Substitutions in a minibinder against dUTP diphosphatase

The target is dUTP diphosphatase.

Target sequence: MTPTHKTTGSAGADLVCAKTITLQPNETALVSTGAYVPSGLPKGVALLLMARSSIAFKKRLMLSNGVGLIDSDYTDEIKCMYTNLNSEPVTLERGERVAQLMPVQFTYGVFPIEDNERKGGFGSTGN

Starting binder: MRYEIAVIAVAEFDEDDNPLTKFLFIILDKKTGEVYSFVETFPHTPDIVDRAQAFIKRIVALGLSFDTIEEFAEEFQREIRDYLNN

Predicted structure:
Amino acid sequence: MTPTHKTTGSAGADLVCAKTITLQPNETALVSTGAYVPSGLPKGVALLLMARSSIAFKKRLMLSNGVGLIDSDYTDEIKCMYTNLNSEPVTLERGERVAQLMPVQFTYGVFPIEDNERKGGFGSTGN
Amino acid sequence: MRYEIAVIAVAEFDEDDNPLTKFLFIILDKKTGEVYSFVETFPHTPDIVDRAQAFIKRIVALGLSFDTIEEFAEEFQREIRDYLNN
């Protein structure tokens, strides 16, 4: 038994649309969520920003960068970059759930090129 | 300090349009590398984020160590819930 999260509300957090916005057909817009990380994240932790399946299915909006990665030092408001794939305008109302955040762990230093000090080993070739 | 705790603050509203603050708390156990997260929601007040961060600072400064991250997280969740509701 090795879950990374508990089910007691631990899978992640839903984000809501902070301000009603209408996207025109084929428009890409930043949707405000009012969510932010006041003091940054611990080293080795990042946030994944993912579209909710209901928004893709019911609204046919696409999170334009697929899955967003929010770095540990990012403290500004988290916004969702959505593209409206419909031929009609789509409105997201304030309070509507539009995305979810999931914390993920990564191992700092798993990048072995720099076993004692960072030098440009693997990044210097077309490898 | 064994544990590091971060918080994400999310603005929400209840069905009567009263403002809420939802927190995603993220706990890193620096000894094991394990991460645990949970969500709590509260009536919004202007200082609630600052209060949450101050409480985190106090708890982390205690230097506590539990057998599992789950034990720490469950105790922290209980304590922060009580603190922010009062």

Every structure and change in binding here is a computed prediction, not a measurement.

What happens with Val10 to Lys and Ala11 to Ile, in the binder's first strand?

Result: The pair is predicted to be harmful, so the starting design remains the incumbent, the best so far. Val10 rests against target Leu15 and Ala35, while Ala11 grazes target Val16, Thr33 and Gly34. The mutant has no reliable modelled placement. Burying a charge or adding bulk could each be responsible.

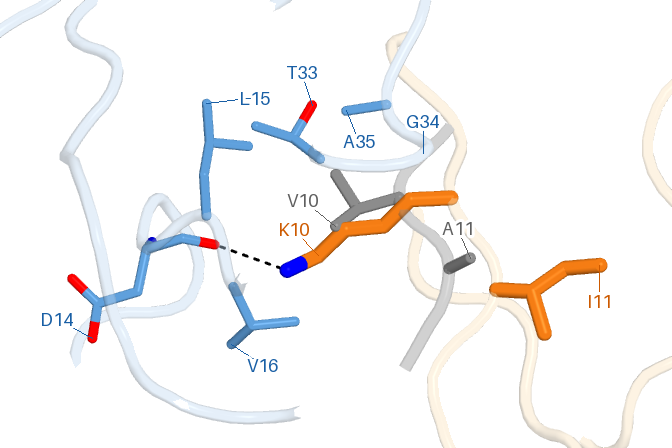
Val10 to Lys and Ala11 to Ile, with old side chains gray, new ones orange, and target residues including Leu15, Thr33 and Ala35 blue. These views use one predicted model apiece and draw its polar contacts as dashes; a bond that most other predictions lack is treated as absent in the text.

How does Val7 to Ala in the first strand fare alongside Tyr36 to Ser in the third?

Result: This mutant is predicted to be harmful. Binder Val7 lies against target Pro38, and binder Tyr36 brushes target Thr8. Both substitutions remove packing surface, which may be why the binding arrangement becomes uncertain.

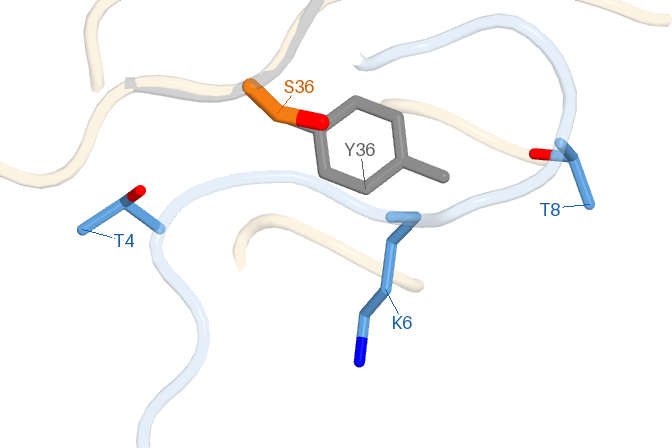
Binder Tyr36 to Ser, near target Thr4, Lys6 and Thr8.

What does Glu12 to Ile do in the first strand?

Result: The predicted effect is harmful. Glu12 only skims target Asp14 and Val16, so its contacts do not explain why the mutant cannot be placed reliably.

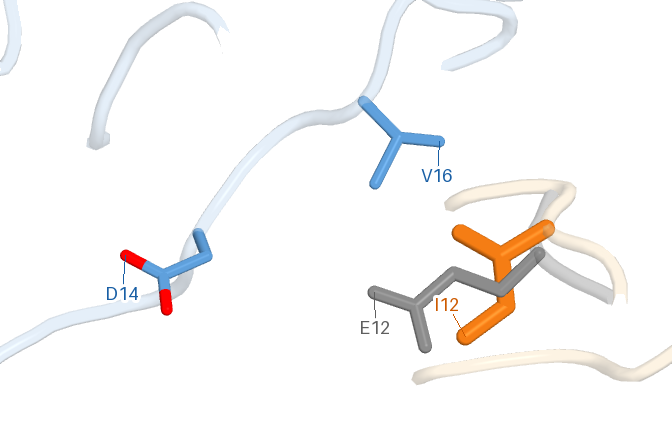
Glu12 to Ile, beside target Asp14 and Val16.

What about Lys22 to His, in the second strand?

Result: Histidine is predicted to be harmful. Lys22 hydrogen-bonds to the backbone of target Asp14, and no convincing complex emerges for the mutant. A shorter, mostly neutral side chain probably cannot replace lysine's long reach and charged donor.

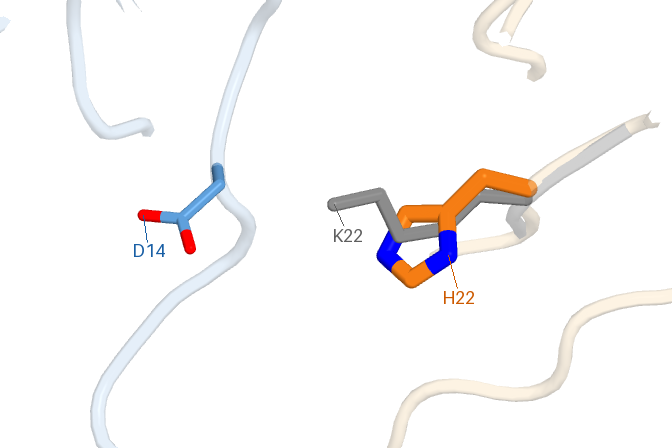
Lys22 to His, beside target Asp14.

What follows from Ile8 to Arg in the first strand with Phe38 to Leu in the third?

Result: Together they are predicted to be harmful. Ile8 meets target Leu47, Phe38 lightly touches target Ser10, and the mutant's position is unresolved. Arginine's charge seems ill suited to a hydrophobic neighbour, although its effect is not isolated.

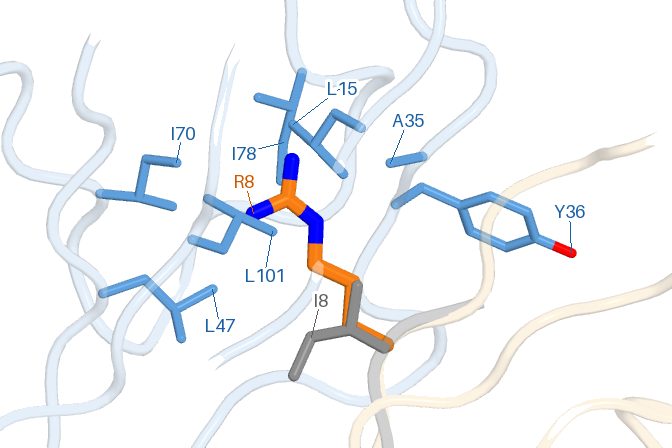
Ile8 to Arg, among target residues including Leu15, Leu47 and Leu101.

How does the first strand respond to Ala6 to Leu?

Result: The substitution is predicted to be harmless, with no clear gain, and is not kept. Leucine retains alanine's contacts with target Leu41 and Pro42 and adds Val45. The binder shifts, bringing Ile8 against target Ala35 and Leu28 against target Gln105. However, Val10 leaves target Leu15, Asp17 loses its salt bridge to target Arg94, and Lys22 loses its hydrogen bond. Gains and losses appear to cancel.

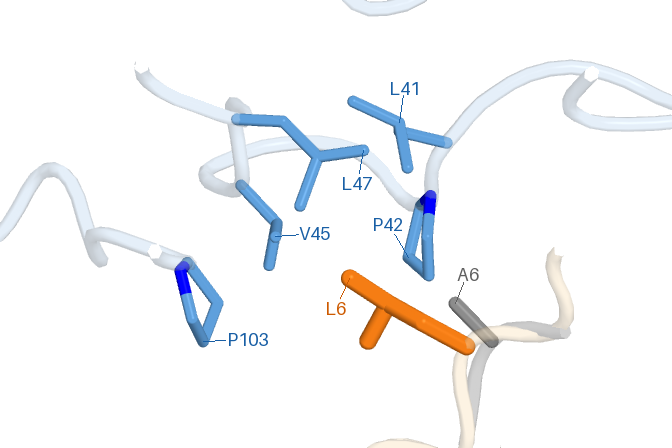
Ala6 to Leu near target Leu41, Pro42 and Val45, with the old binder laid onto the new pose.

What comes of Ala9 to Trp in the first strand plus Glu70 to Trp in the second helix?

Result: The combination is predicted to be harmful. Ala9 lies against target Tyr36 and hydrogen-bonds with it backbone to backbone, while Glu70 forms a salt bridge with target Lys6. The mutant yields no dependable complex, perhaps through crowding, the lost charge, or both.

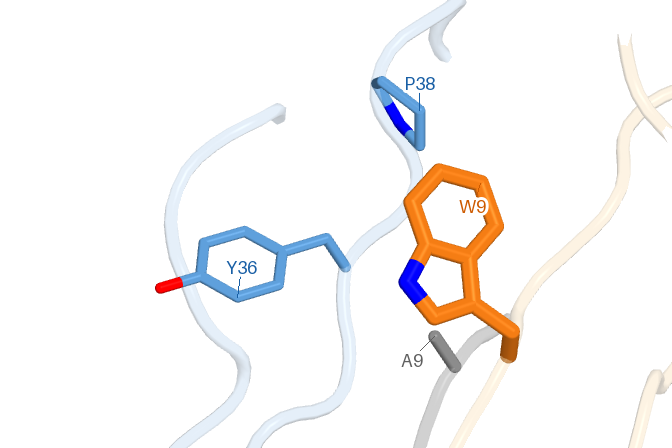
Ala9 to Trp, beside target Tyr36 and Pro38.

What is the effect of Glu34 to His, in the third strand?

Result: Predicted binding is essentially unchanged, and the incumbent stays. Either side chain merely grazes target Gln105, suggesting that this position contributes little.

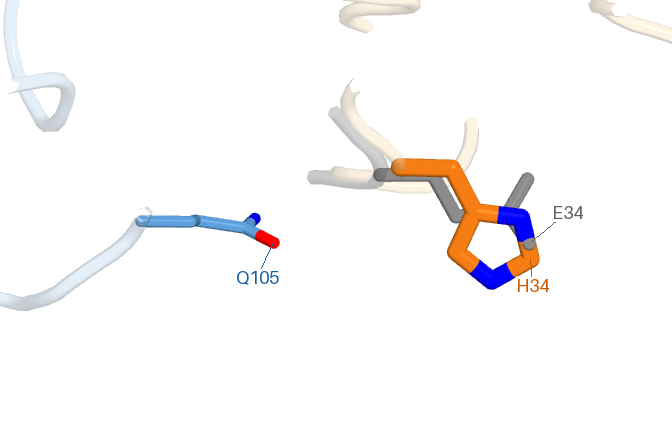
Glu34 to His, beside target Gln105.

How does Val10 to Gln fare in the first strand?

Result: Glutamine is predicted to be harmless but no better, and is not carried forward. It keeps valine's packing against target Leu15 and Ala35 and hydrogen-bonds to the backbone of target Val16 and Thr33. Those bonds may just repay the cost of burying a larger, polar group.

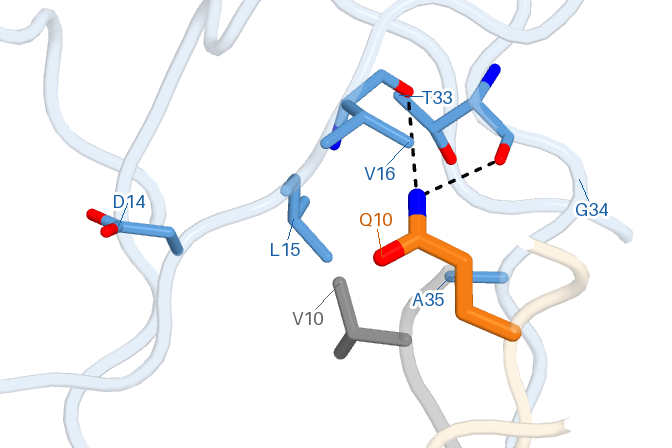
Val10 to Gln, near target Leu15, Val16, Thr33 and Ala35.

What does Ala9 to Trp do alone?

Result: It is predicted to be harmful even with binder Glu70 intact. The binder again lacks a trustworthy placement. The large indole ring plausibly obstructs the close approach needed for backbone pairing with target Tyr36.

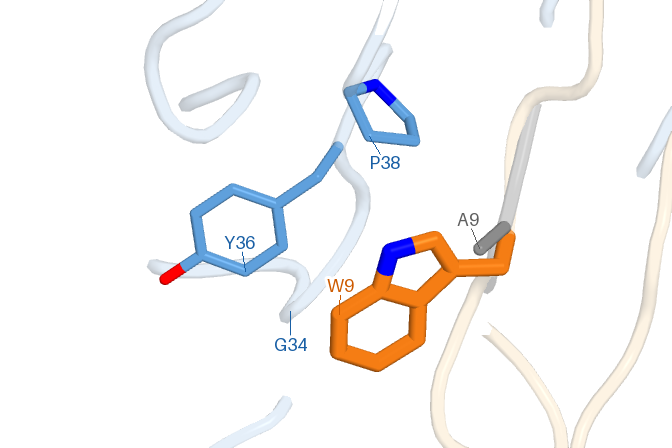
Ala9 to Trp, near target Gly34, Tyr36 and Pro38.

What about Tyr36 to Asn in the binder's third strand, with Glu70 to Asn in its second helix?

Result: The prediction is that this pair is harmful. It removes the ring near target Thr8 and the charge that pairs with target Lys6, leaving the binding arrangement in doubt. Either loss could matter.

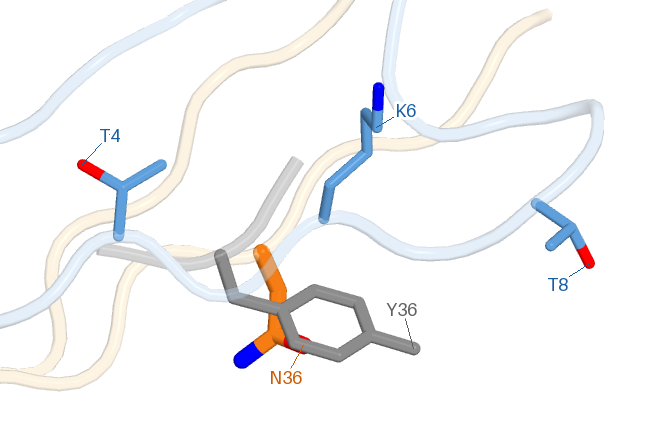
Binder Tyr36 to Asn, near target Thr4, Lys6 and Thr8.

What happens with Ile8 to Trp, in the first strand?

Result: Tryptophan is predicted to be harmful. Isoleucine fits against target Leu47, whereas no reliable fit is found for the mutant. Hydrophobic character alone seems insufficient here, and the rigid ring is probably too large.

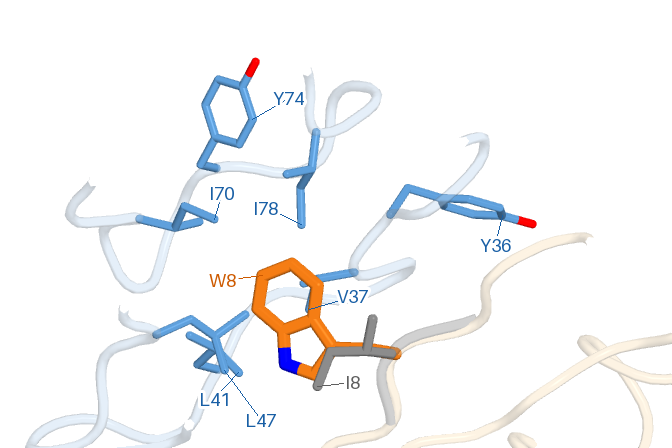
Ile8 to Trp, among target residues including Val37, Leu41 and Leu47.

What does Val10 to Ala do in the same strand?

Result: This substitution is predicted to be very helpful, and the mutant becomes the incumbent. Alanine keeps the contact with target Ala35 and gives up Leu15. Next door, binder Ala11 gains a backbone-to-backbone hydrogen bond with target Thr33, and binder Phe13 settles against target Val16 and Gly95. The smaller side chain probably lets the strand lie closer and pair further along the target. Glutamine, though larger, may have compensated with hydrogen bonds of its own.

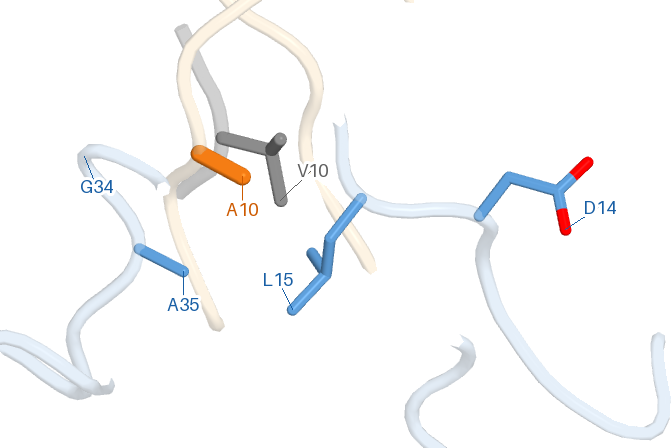
Val10 to Ala, near target Asp14, Leu15, Gly34 and Ala35.

How does Val7 to Pro in the first strand combine with Val35 to Leu in the third?

Result: The pair is predicted to be helpful, and both join Ala10 in the new incumbent. Proline preserves the contact with target Pro38, while leucine keeps target Gln105 and also reaches Val45. Binder Ile8 gains target Val37, and binder Ala6 loses target Pro42. Leucine's longer hydrophobic reach or proline's stiffer backbone could explain the gain, but neither is tested alone.

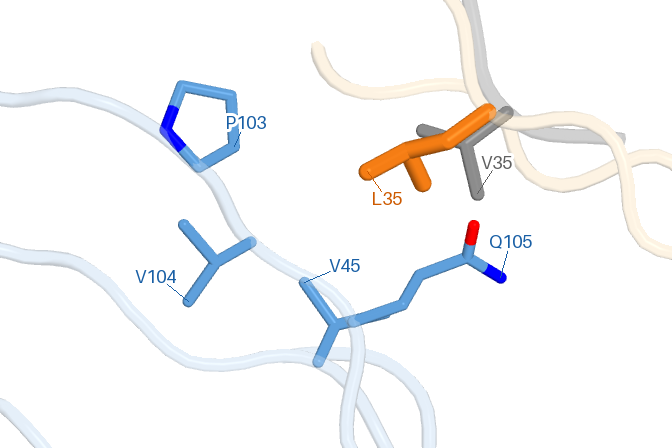
Val35 to Leu, near target Val45, Pro103, Val104 and Gln105.

What follows from Ala9 to Gly in the first strand with Ile26 to Trp in the second?

Result: This mutant is predicted to be very harmful and is set aside. Glycine keeps the backbone bond to target Tyr36 but loses the packing against it. Tryptophan retains isoleucine's contacts with target Val45 and Pro103 and adds Pro42. Binder Leu24 and Leu35 gain target Pro103 and His5 respectively, while binder Val39 leaves target Ala13. A floppier strand or a crowded ring might outweigh the added contacts.

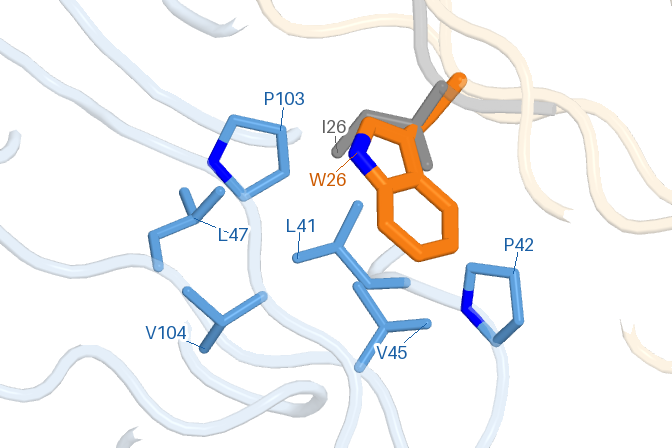
Ile26 to Trp, among target residues including Pro42, Val45 and Pro103.

What comes of Pro7 to Leu and Phe13 to Gln, both in the first strand?

Result: These substitutions are predicted to be harmful, so the incumbent stands. Leucine still meets target Pro38, but where phenylalanine covers target Val16, Ala18, Arg94 and Gly95, glutamine retains only Arg94. Binder Ala11 loses its bond to target Thr33, and binder Ile8 leaves target Val37 and Leu41. New contacts from binder Ala6, Glu12 and Leu35 to target Pro42, Val16 and Val104, respectively, apparently fall short. Losing the aromatic ring is a plausible cause, though losing proline may contribute.

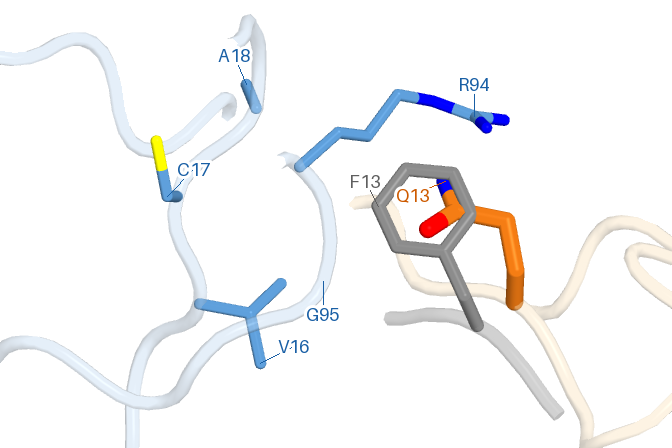
Phe13 to Gln, near target Val16, Ala18, Arg94 and Gly95.

The best design overall carries Val7 to Pro, Val10 to Ala and Val35 to Leu. It is predicted to bind far better than the start, with a confidently modelled interface.

Final binder: MRYEIAPIAAAEFDEDDNPLTKFLFIILDKKTGELYSFVETFPHTPDIVDRAQAFIKRIVALGLSFDTIEEFAEEFQREIRDYLNN

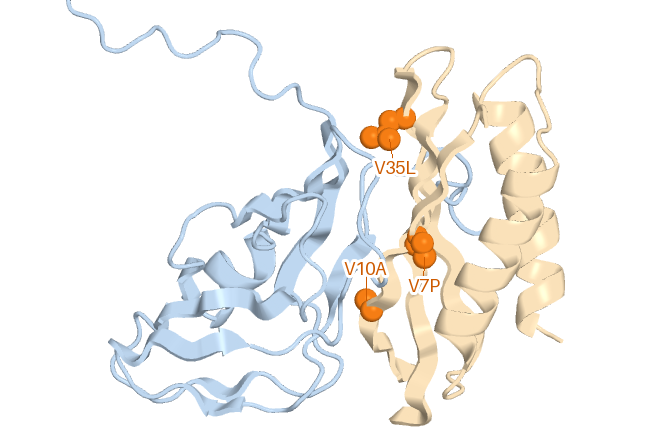
The final complex, with the target pale blue, the binder pale orange, and side chains that differ from the start as orange spheres.

The predictions favor a first strand that pairs closely with the target backbone at Tyr36 and Thr33, using alanines at binder positions 9 to 11. The clearest gain comes from Ala10. Around this stretch they favor moderately sized nonpolar side chains: Pro7 against target Pro38, Ile8 among target Val37, Leu41 and Leu47, and Ile26 and Leu35 against target Val45. Aromatic Phe13 covers the patch around target Val16 and Arg94, and Lys22 supplies a long hydrogen-bond donor to target Asp14. The preferences at binder positions 7, 11, 13, 26 and 35 rest on paired substitutions and are less certain.

In the binder, the predictions argue against tryptophan at 8 or 9, isoleucine at 12 and histidine at 22. More tentatively, they discourage a positive charge at 8 or 10, glycine at 9 combined with tryptophan at 26, and removing the rings of Phe13 or Tyr36.